# Antibody Fv variants against a Neisseria periplasmic protein

Target, a periplasmic protein from Neisseria: MNKRTGTVFLTVLSLVLSPMAVSKEKSINIAEDTSGLPAALSENLARTSLSMGVKEPVNIRSSNEGGNRYAVVSGSSSTSCKIKLSKDDQPKILGVSCK

Starting Fv, with heavy (HC) and light (LC) chains each numbered sequentially: VH: EVQLVQSGAEVKKPGSSVKVSCKASGGSFRDSAISWVRQAPGQGLEWMGAIYVVIDLTNYAQKFQGRVTITADESTSTAYMELSSLRSEDTAVYYCARHKEGQQALHYWGQGTLVTVSS VL: NFMLTQPHSVSESPGKTVTISCTRSSGSIGDYYVQWYQQRPGSAPTTVIYENDKRPSGVPDRFSGSIDSSSNSASLTISGLKTEDEADYYCQSSVGDNNPMVFGGGTKLTVL

Predicted starting complex, target first:
């Protein structure tokens, strides 16, 4: 007794081939990085911080507060992000806090 | 310009789950943080959580911890919010949103997805 | 956790000035930025103030934001009120770890 009234939402995605296949990864302008972290991690810290309001050029430094390891990311805006890191030799990002 | 397009309205029974999608275009999806914000009828805005896409890190409001799951698929530039164990008070419009580069406010908003939870 | 308390409603005449308050219940209002959003009926919110007192491009300068540490509050001020300013207004702020966002309860502005 259940009549299927499913609306087939045909997403007409006009396939625009080729020009959409290229993702231009924008280079992040990091003016200074004193964190000592691997470059790939520093880039991800910067990208995450830009997503939260930090503006280029970006500065990255280390901080140790309350027994926790942080990277502090700042830039030309008033926003700065404190990014909590694990203490491993290959640190993992545990949290992001921006003000 | 960034645009966020959400999936259509849903009607759900108590105890079920809903998964809302948010497809992004323009800008860099990988470099974004996507927040989910809901609004019950006649009520205010309520932040549910966010995902930092490039690092696949989620942050949930304490109220929704254990019931909400936020994910992202970079290959389709789509974020998802799944809310389980639905109750009538979960009836709301669900928005996805992200900030504009260099600004801390949520600048780009989806059109909203109405989820109705009723017997 | 903290709350942001706003008046439920305010009203004022066209051409006049209104101020909408946003009081933080714990922690300092000055430690985290405050954003303000406008929401017209049937629409998604839009940003009118970010980072306490900054306006996005396209927001008129009759919208201004401020912080008052002594009352632990933020304010949105709209001068030269127009009928199109009639909307709901929400403040928003954050706290430390993982940056959870908190919205105020919202203020309905009526332009009489």

All structures and outcomes below are computed from a structural model and have not been checked by measurement.

## HC L57→F + HC Q103→Y + LC V95→G

HC L57→F + HC Q103→Y + LC V95→G seems to enhance predicted affinity greatly. In CDR-H2, HC L57 rests on target strand residues L94 and G95; phenylalanine also reaches I93 and V96. HC 103 stays peripheral. LC 95 gives up a faint contact with target S97, and LC G96 loses its backbone hydrogen bond to that serine. Wider nonpolar coverage of the strand is a plausible cause of the gain, though no mutation is isolated. This variant becomes the reference, the design on which further mutations are made.

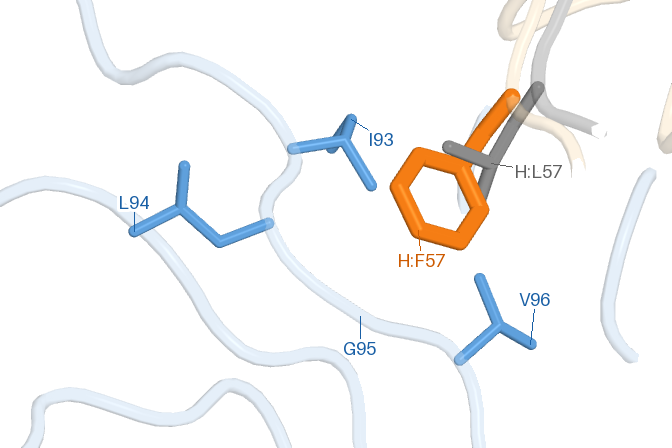
HC L57→F beside target I93, L94, G95 and V96, with the old side chain gray, the new one orange and target residues blue. Here and below, any dashes link polar atoms that lie close in one sampled model; the text follows the consensus of the predictions, so the two can differ.

## HC Y52→F + HC Y103→Q

Entry — HC Y52→F + HC Y103→Q: a predicted improvement on the reference. HC F52 sits against target T48, M52 and V96, as tyrosine does, while HC 103 returns to glutamine and still only grazes the target. This largely nonpolar patch may prefer a ring without a hydroxyl, but the two effects cannot be separated. Both mutations enter the reference.

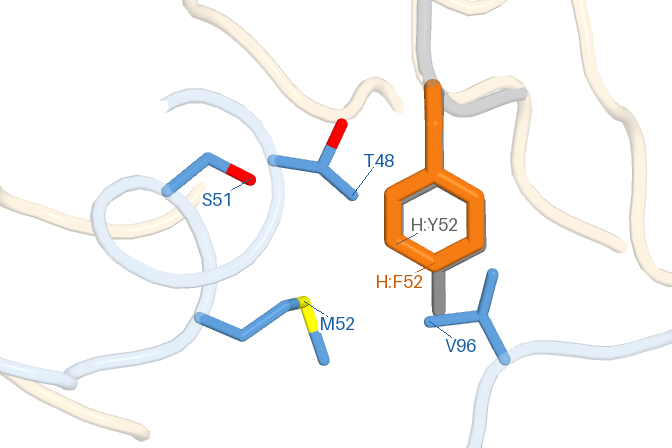
HC Y52→F with target T48, S51, M52 and V96.

## HC F52→I

For binding to the target, HC F52→I is predicted to be very harmful. Isoleucine meets the same three target residues, but its neighbours suffer: HC V54 loses target N44, and HC F57 loses target I93 and V96. New contacts from HC R30, HC A33 and LC Y33 do not compensate. The ring at HC 52 probably helps seat all of CDR-H2 across the target's helix and strand, and it is retained.

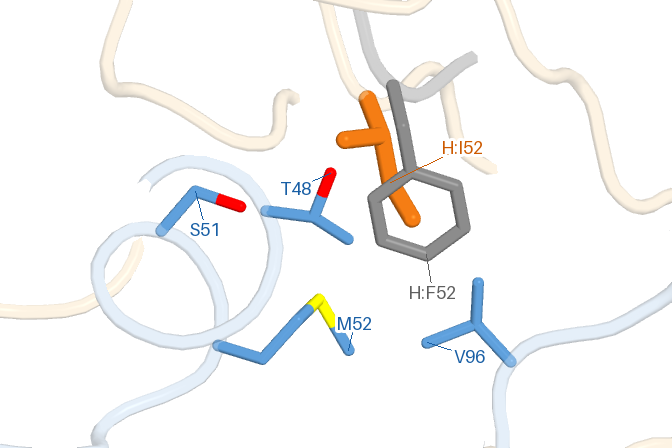
HC F52→I with target T48, S51, M52 and V96.

## HC D31→Y + HC I55→N

Modelled binding under HC D31→Y + HC I55→N is severely impaired. In CDR-H1, HC 31 trades a salt bridge with target R47 for a hydrogen bond and packing. In CDR-H2, HC 55 gives up packing against target N44, T48 and I93 for a hydrogen bond to T48, and HC V54 slips off N44. The new polar contacts apparently fail to repay these losses. Neither mutation is kept.

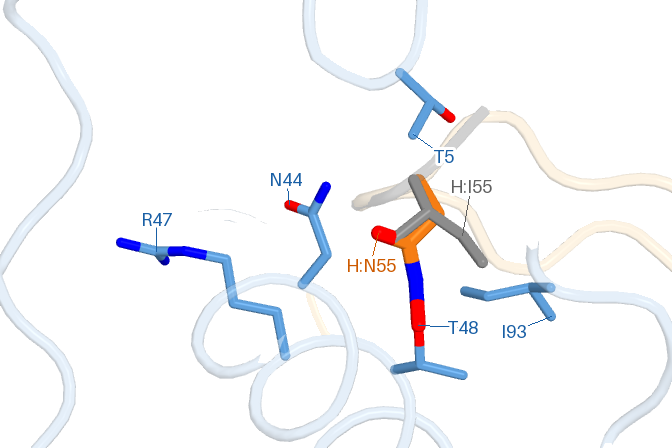
HC I55→N near target N44, R47, T48 and I93, with the old binder overlaid on the new pose.

## HC G102→T + HC Q104→V

HC G102→T + HC Q104→V seems to diminish predicted affinity sharply. Both CDR-H3 positions only skim the target in the reference. HC T102 now leans on target K55, and HC V104 on target T79 and K99. The LC also gains contacts, while HC V54 loses target N44. These mostly added contacts do not explain the drop; the loop may need glycine's backbone freedom. The reference stands.

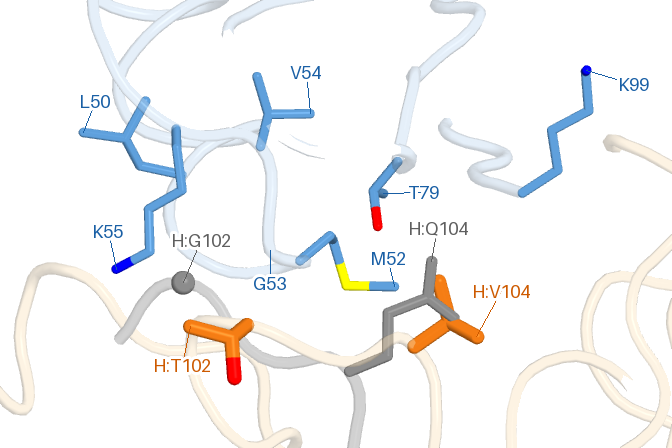
HC G102→T + HC Q104→V among target L50, M52, G53, K55, T79 and K99.

## HC S28→T + HC V54→F

Entry — HC S28→T + HC V54→F: essentially no predicted change from the reference. HC 28 has no stable target contact with either side chain. HC F54 lies against target N44 and R47 just as valine does, suggesting room for a ring but no reward for it. The mutations are not carried forward.

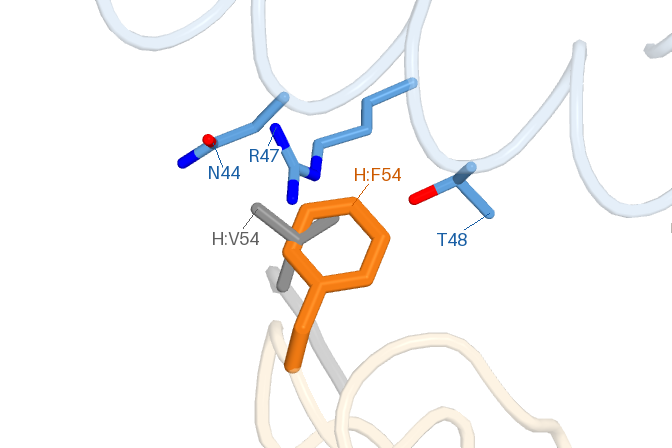
HC V54→F with target N44, R47 and T48.

## HC I55→L + HC G102→A

For binding to the target, HC I55→L + HC G102→A is computed to be harmful. Leucine keeps target N44 and T48 but exchanges I93 on the strand for L45 on the helix. HC A102 adds a backbone hydrogen bond with target L50 and contact with K55. Losing either the reach to the strand or the flexible glycine could account for the decline. The reference is unchanged.

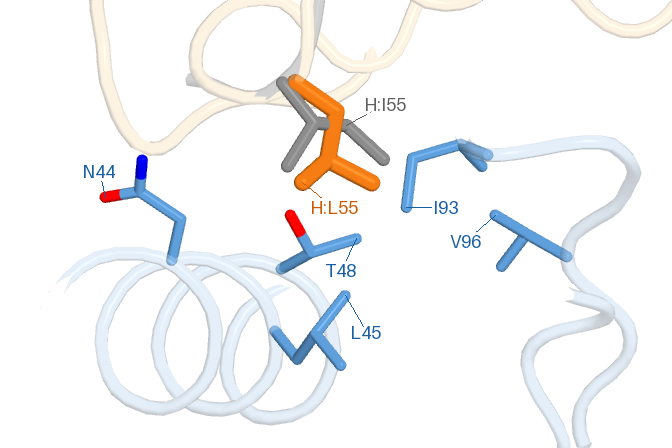
HC I55→L with target N44, L45, T48, I93 and V96.

## HC Q104→Y

Predicted binding under HC Q104→Y is impaired. Glutamine brushes target M52, T79 and K99, whereas tyrosine presses against M52 and C98 and hydrogen-bonds to the C98 backbone. The contacts look richer and do not account for the result, although fitting a rigid ring here may carry a cost. Glutamine stays.

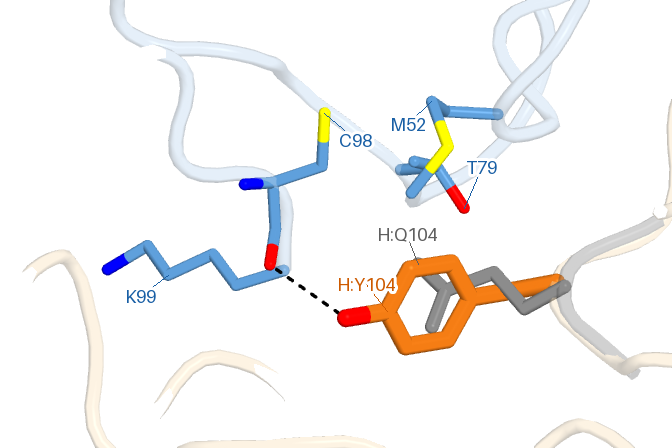
HC Q104→Y with target M52, T79, C98 and K99.

## HC I55→H + HC H99→F

HC I55→H + HC H99→F seems to diminish modelled affinity greatly. HC H55 keeps target N44 and I93 and hydrogen-bonds to T48, while HC F99 in CDR-H3 still meets target M52. Elsewhere, HC R30 loses its salt bridge with target E25, HC V54 its contact with target R47, and HC N59 its hydrogen bond to the target V96 backbone. Such scattered losses suggest a shifted fit, which either mutation could cause. Both are dropped.

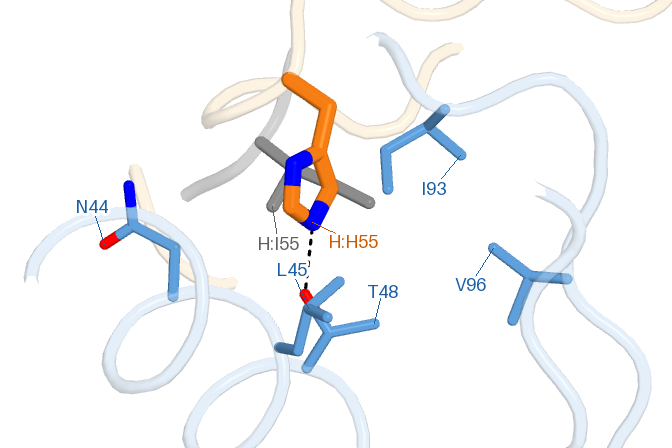
HC I55→H with target N44, L45, T48, I93 and V96.

## HC D31→V + HC F57→V + HC Q104→D

Entry — HC D31→V + HC F57→V + HC Q104→D: a large predicted regression from the reference. The model cannot place this variant reliably, so its contacts are unknown. The mutations remove the charge that pairs with target R47 and the ring that covers target I93 to V96, and they add an acid to CDR-H3. Any of these could contribute, and none is kept.

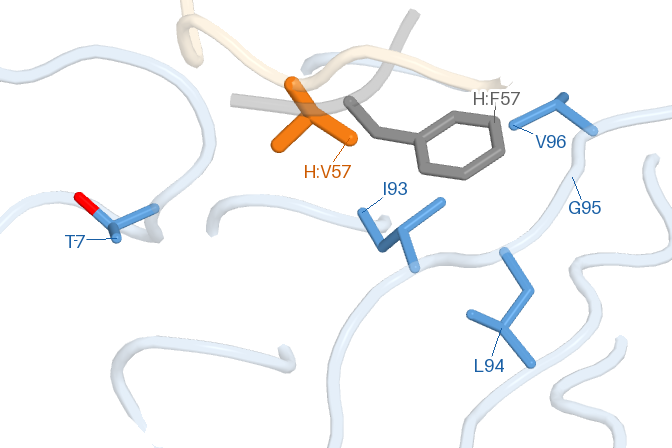
HC F57→V with target I93, L94, G95 and V96.

## HC G102→V

For binding to the target, HC G102→V is expected to be harmful. Valine gains a backbone hydrogen bond with target L50 and contact with K55, and HC R30 gains a hydrogen bond to target N44, so the contacts offer no explanation. This single mutation agrees with the threonine and alanine variants: the loop probably favors a conformation that glycine adopts most easily. HC G102 remains.

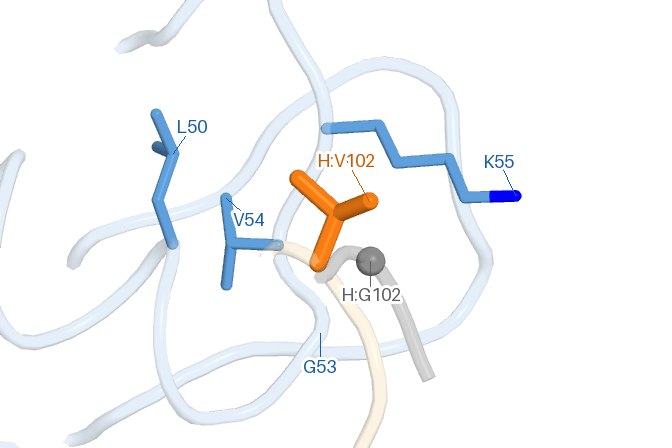
HC G102→V with target L50, G53, V54 and K55.

## HC E101→Y

Predicted binding under HC E101→Y is improved. Glutamate at this CDR-H3 position makes no lasting target contact, while tyrosine lies against L50 and S51 of the target helix. The ring likely covers nonpolar surface that a carboxylate, which prefers water, leaves unused. This variant becomes the reference.

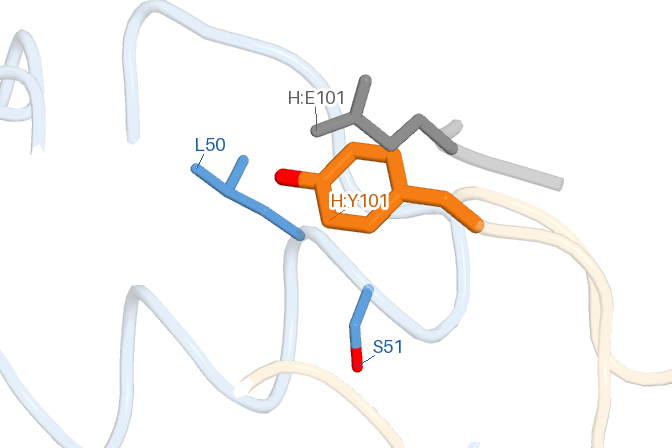
HC E101→Y with target L50 and S51.

## HC H99→P + HC Y101→P + HC Q104→R

HC H99→P + HC Y101→P + HC Q104→R seems to diminish computed affinity. In the reference, HC H99 contacts target S51 and M52 and hydrogen-bonds to the S51 backbone. The prolines leave only glancing contacts at HC 99 and 101, and HC G102 moves its backbone bonding from target S51 to L50 and K55. HC R104 keeps glutamine's hold on target M52 and adds bonds to the C98 and K99 backbone, while HC D31 regains its salt bridge with target R47. The looser grip on the helix may outweigh these gains. The reference stands.

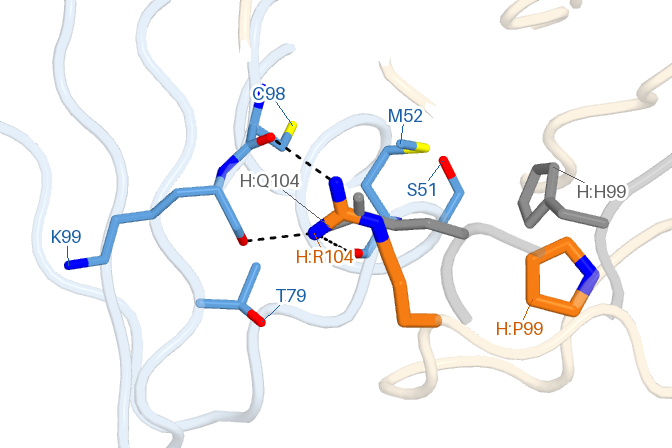
HC H99→P + HC Q104→R with target S51, M52, T79, C98 and K99.

## HC I55→A + HC Y101→E + LC Y32→D

Entry — HC I55→A + HC Y101→E + LC Y32→D: a steep modelled regression from the reference. HC A55 touches target T48 and I93 but loses N44, and HC E101 only grazes target L50. In CDR-L1, LC 32 replaces packing on target K99 with a salt bridge. HC D31 and LC N98 gain polar contacts, while HC N59, G102 and Q104 lose hydrogen bonds to the target backbone. Undoing the favorable tyrosine at HC 101 probably explains part of the fall. Nothing is carried forward.

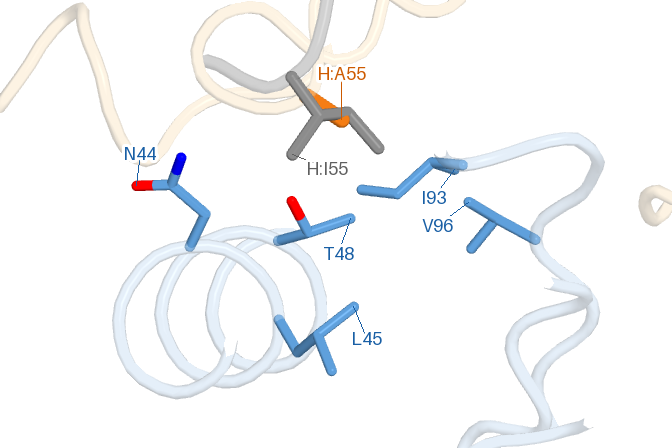
HC I55→A with target N44, L45, T48, I93 and V96.

## HC V54→Y + HC F57→D

For binding to the target, HC V54→Y + HC F57→D is predicted to be strongly harmful. HC Y54 retains target N44 and R47, but HC D57 keeps only target I93, abandoning L94, G95 and V96. Since a ring at HC 54 is tolerated in an earlier variant, the likelier cause is a short, charged side chain facing the nonpolar strand. Neither mutation is kept.

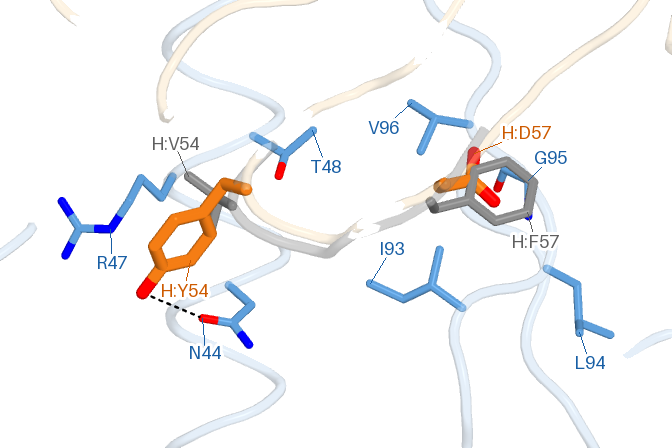
HC V54→Y + HC F57→D with target N44, R47, T48 and I93 to V96.

## HC H99→R + HC Q104→R

Computed binding under HC H99→R + HC Q104→R is roughly preserved. HC R99 keeps target M52 but lets go of S51, as do HC Y101 and G102, and HC N59 loses its bond to target V96. In exchange, HC R104 adds target T79 and C98, HC Y101 reaches target K55 and E56, and HC D31 pairs with target R47. Gains and losses appear to cancel, and the reference is unchanged.

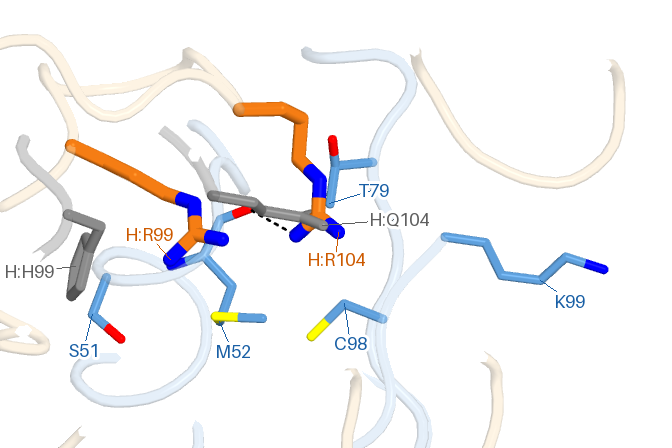
HC H99→R + HC Q104→R with target S51, M52, T79, C98 and K99.

## HC R30→K + HC D31→Q + LC D31→Q

HC R30→K + HC D31→Q + LC D31→Q seems to leave predicted affinity about intact. HC 30 loses its salt bridge with target E25 but also escapes the like charge of target R47, which may offset the loss. HC 31 gives up a backbone hydrogen bond to target S51, and LC 31 remains at the fringe of target K99. The reference is retained.

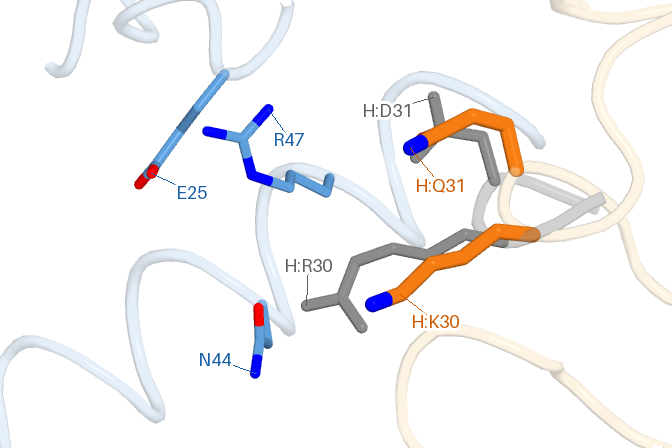
HC R30→K + HC D31→Q with target E25, N44 and R47.

## The final design

The best design carries HC Y52→F + HC L57→F + HC E101→Y + LC V95→G. It is predicted to bind far better than the start, with a confidently modelled interface.

Final sequences: VH: EVQLVQSGAEVKKPGSSVKVSCKASGGSFRDSAISWVRQAPGQGLEWMGAIFVVIDFTNYAQKFQGRVTITADESTSTAYMELSSLRSEDTAVYYCARHKYGQQALHYWGQGTLVTVSS VL: NFMLTQPHSVSESPGKTVTISCTRSSGSIGDYYVQWYQQRPGSAPTTVIYENDKRPSGVPDRFSGSIDSSSNSASLTISGLKTEDEADYYCQSSGGDNNPMVFGGGTKLTVL

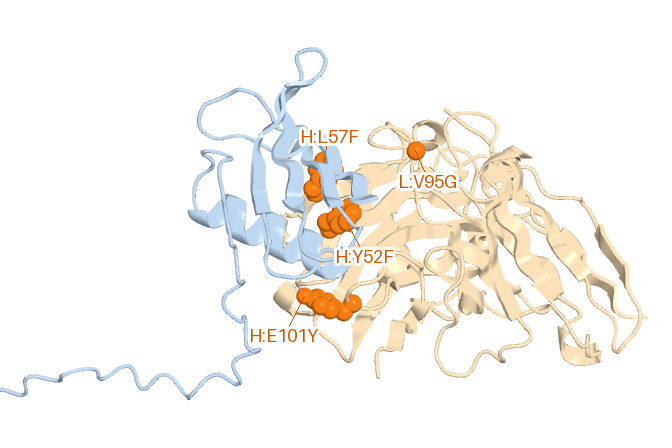
The whole final complex, with the target pale blue, the binder pale orange and side chains that differ from the start as orange spheres.

## What this target wants from a binder

The predictions favor a hydrophobic CDR-H2 spanning the target's helix and strand: phenylalanine at HC 52 against target T48, M52 and V96, isoleucine at HC 55 between target N44 and I93, and phenylalanine at HC 57 along target I93 to V96. Support for the last two comes only from combined mutations.

In CDR-H3, they favor tyrosine at HC 101 over target L50 and S51, followed by glycine at HC 102. HC H99 and Q104 hydrogen-bond to the backbone of target S51 and M52, though a pair of arginines does about as well. HC 54 appears to accept a ring, and the CDR-H1 salt bridges look dispensable. LC Y32 and Y33 border the site at target K99, S78 and T79.

The predictions disfavor isoleucine at HC 52, replacing the glycine at HC 102, and tyrosine at HC 104. Variants with small or charged residues at HC 57, replacements for HC I55, or prolines at HC 99 and 101 also fare poorly. Added contacts alone are a weak guide, since several variants gain hydrogen bonds or salt bridges and still lose predicted affinity.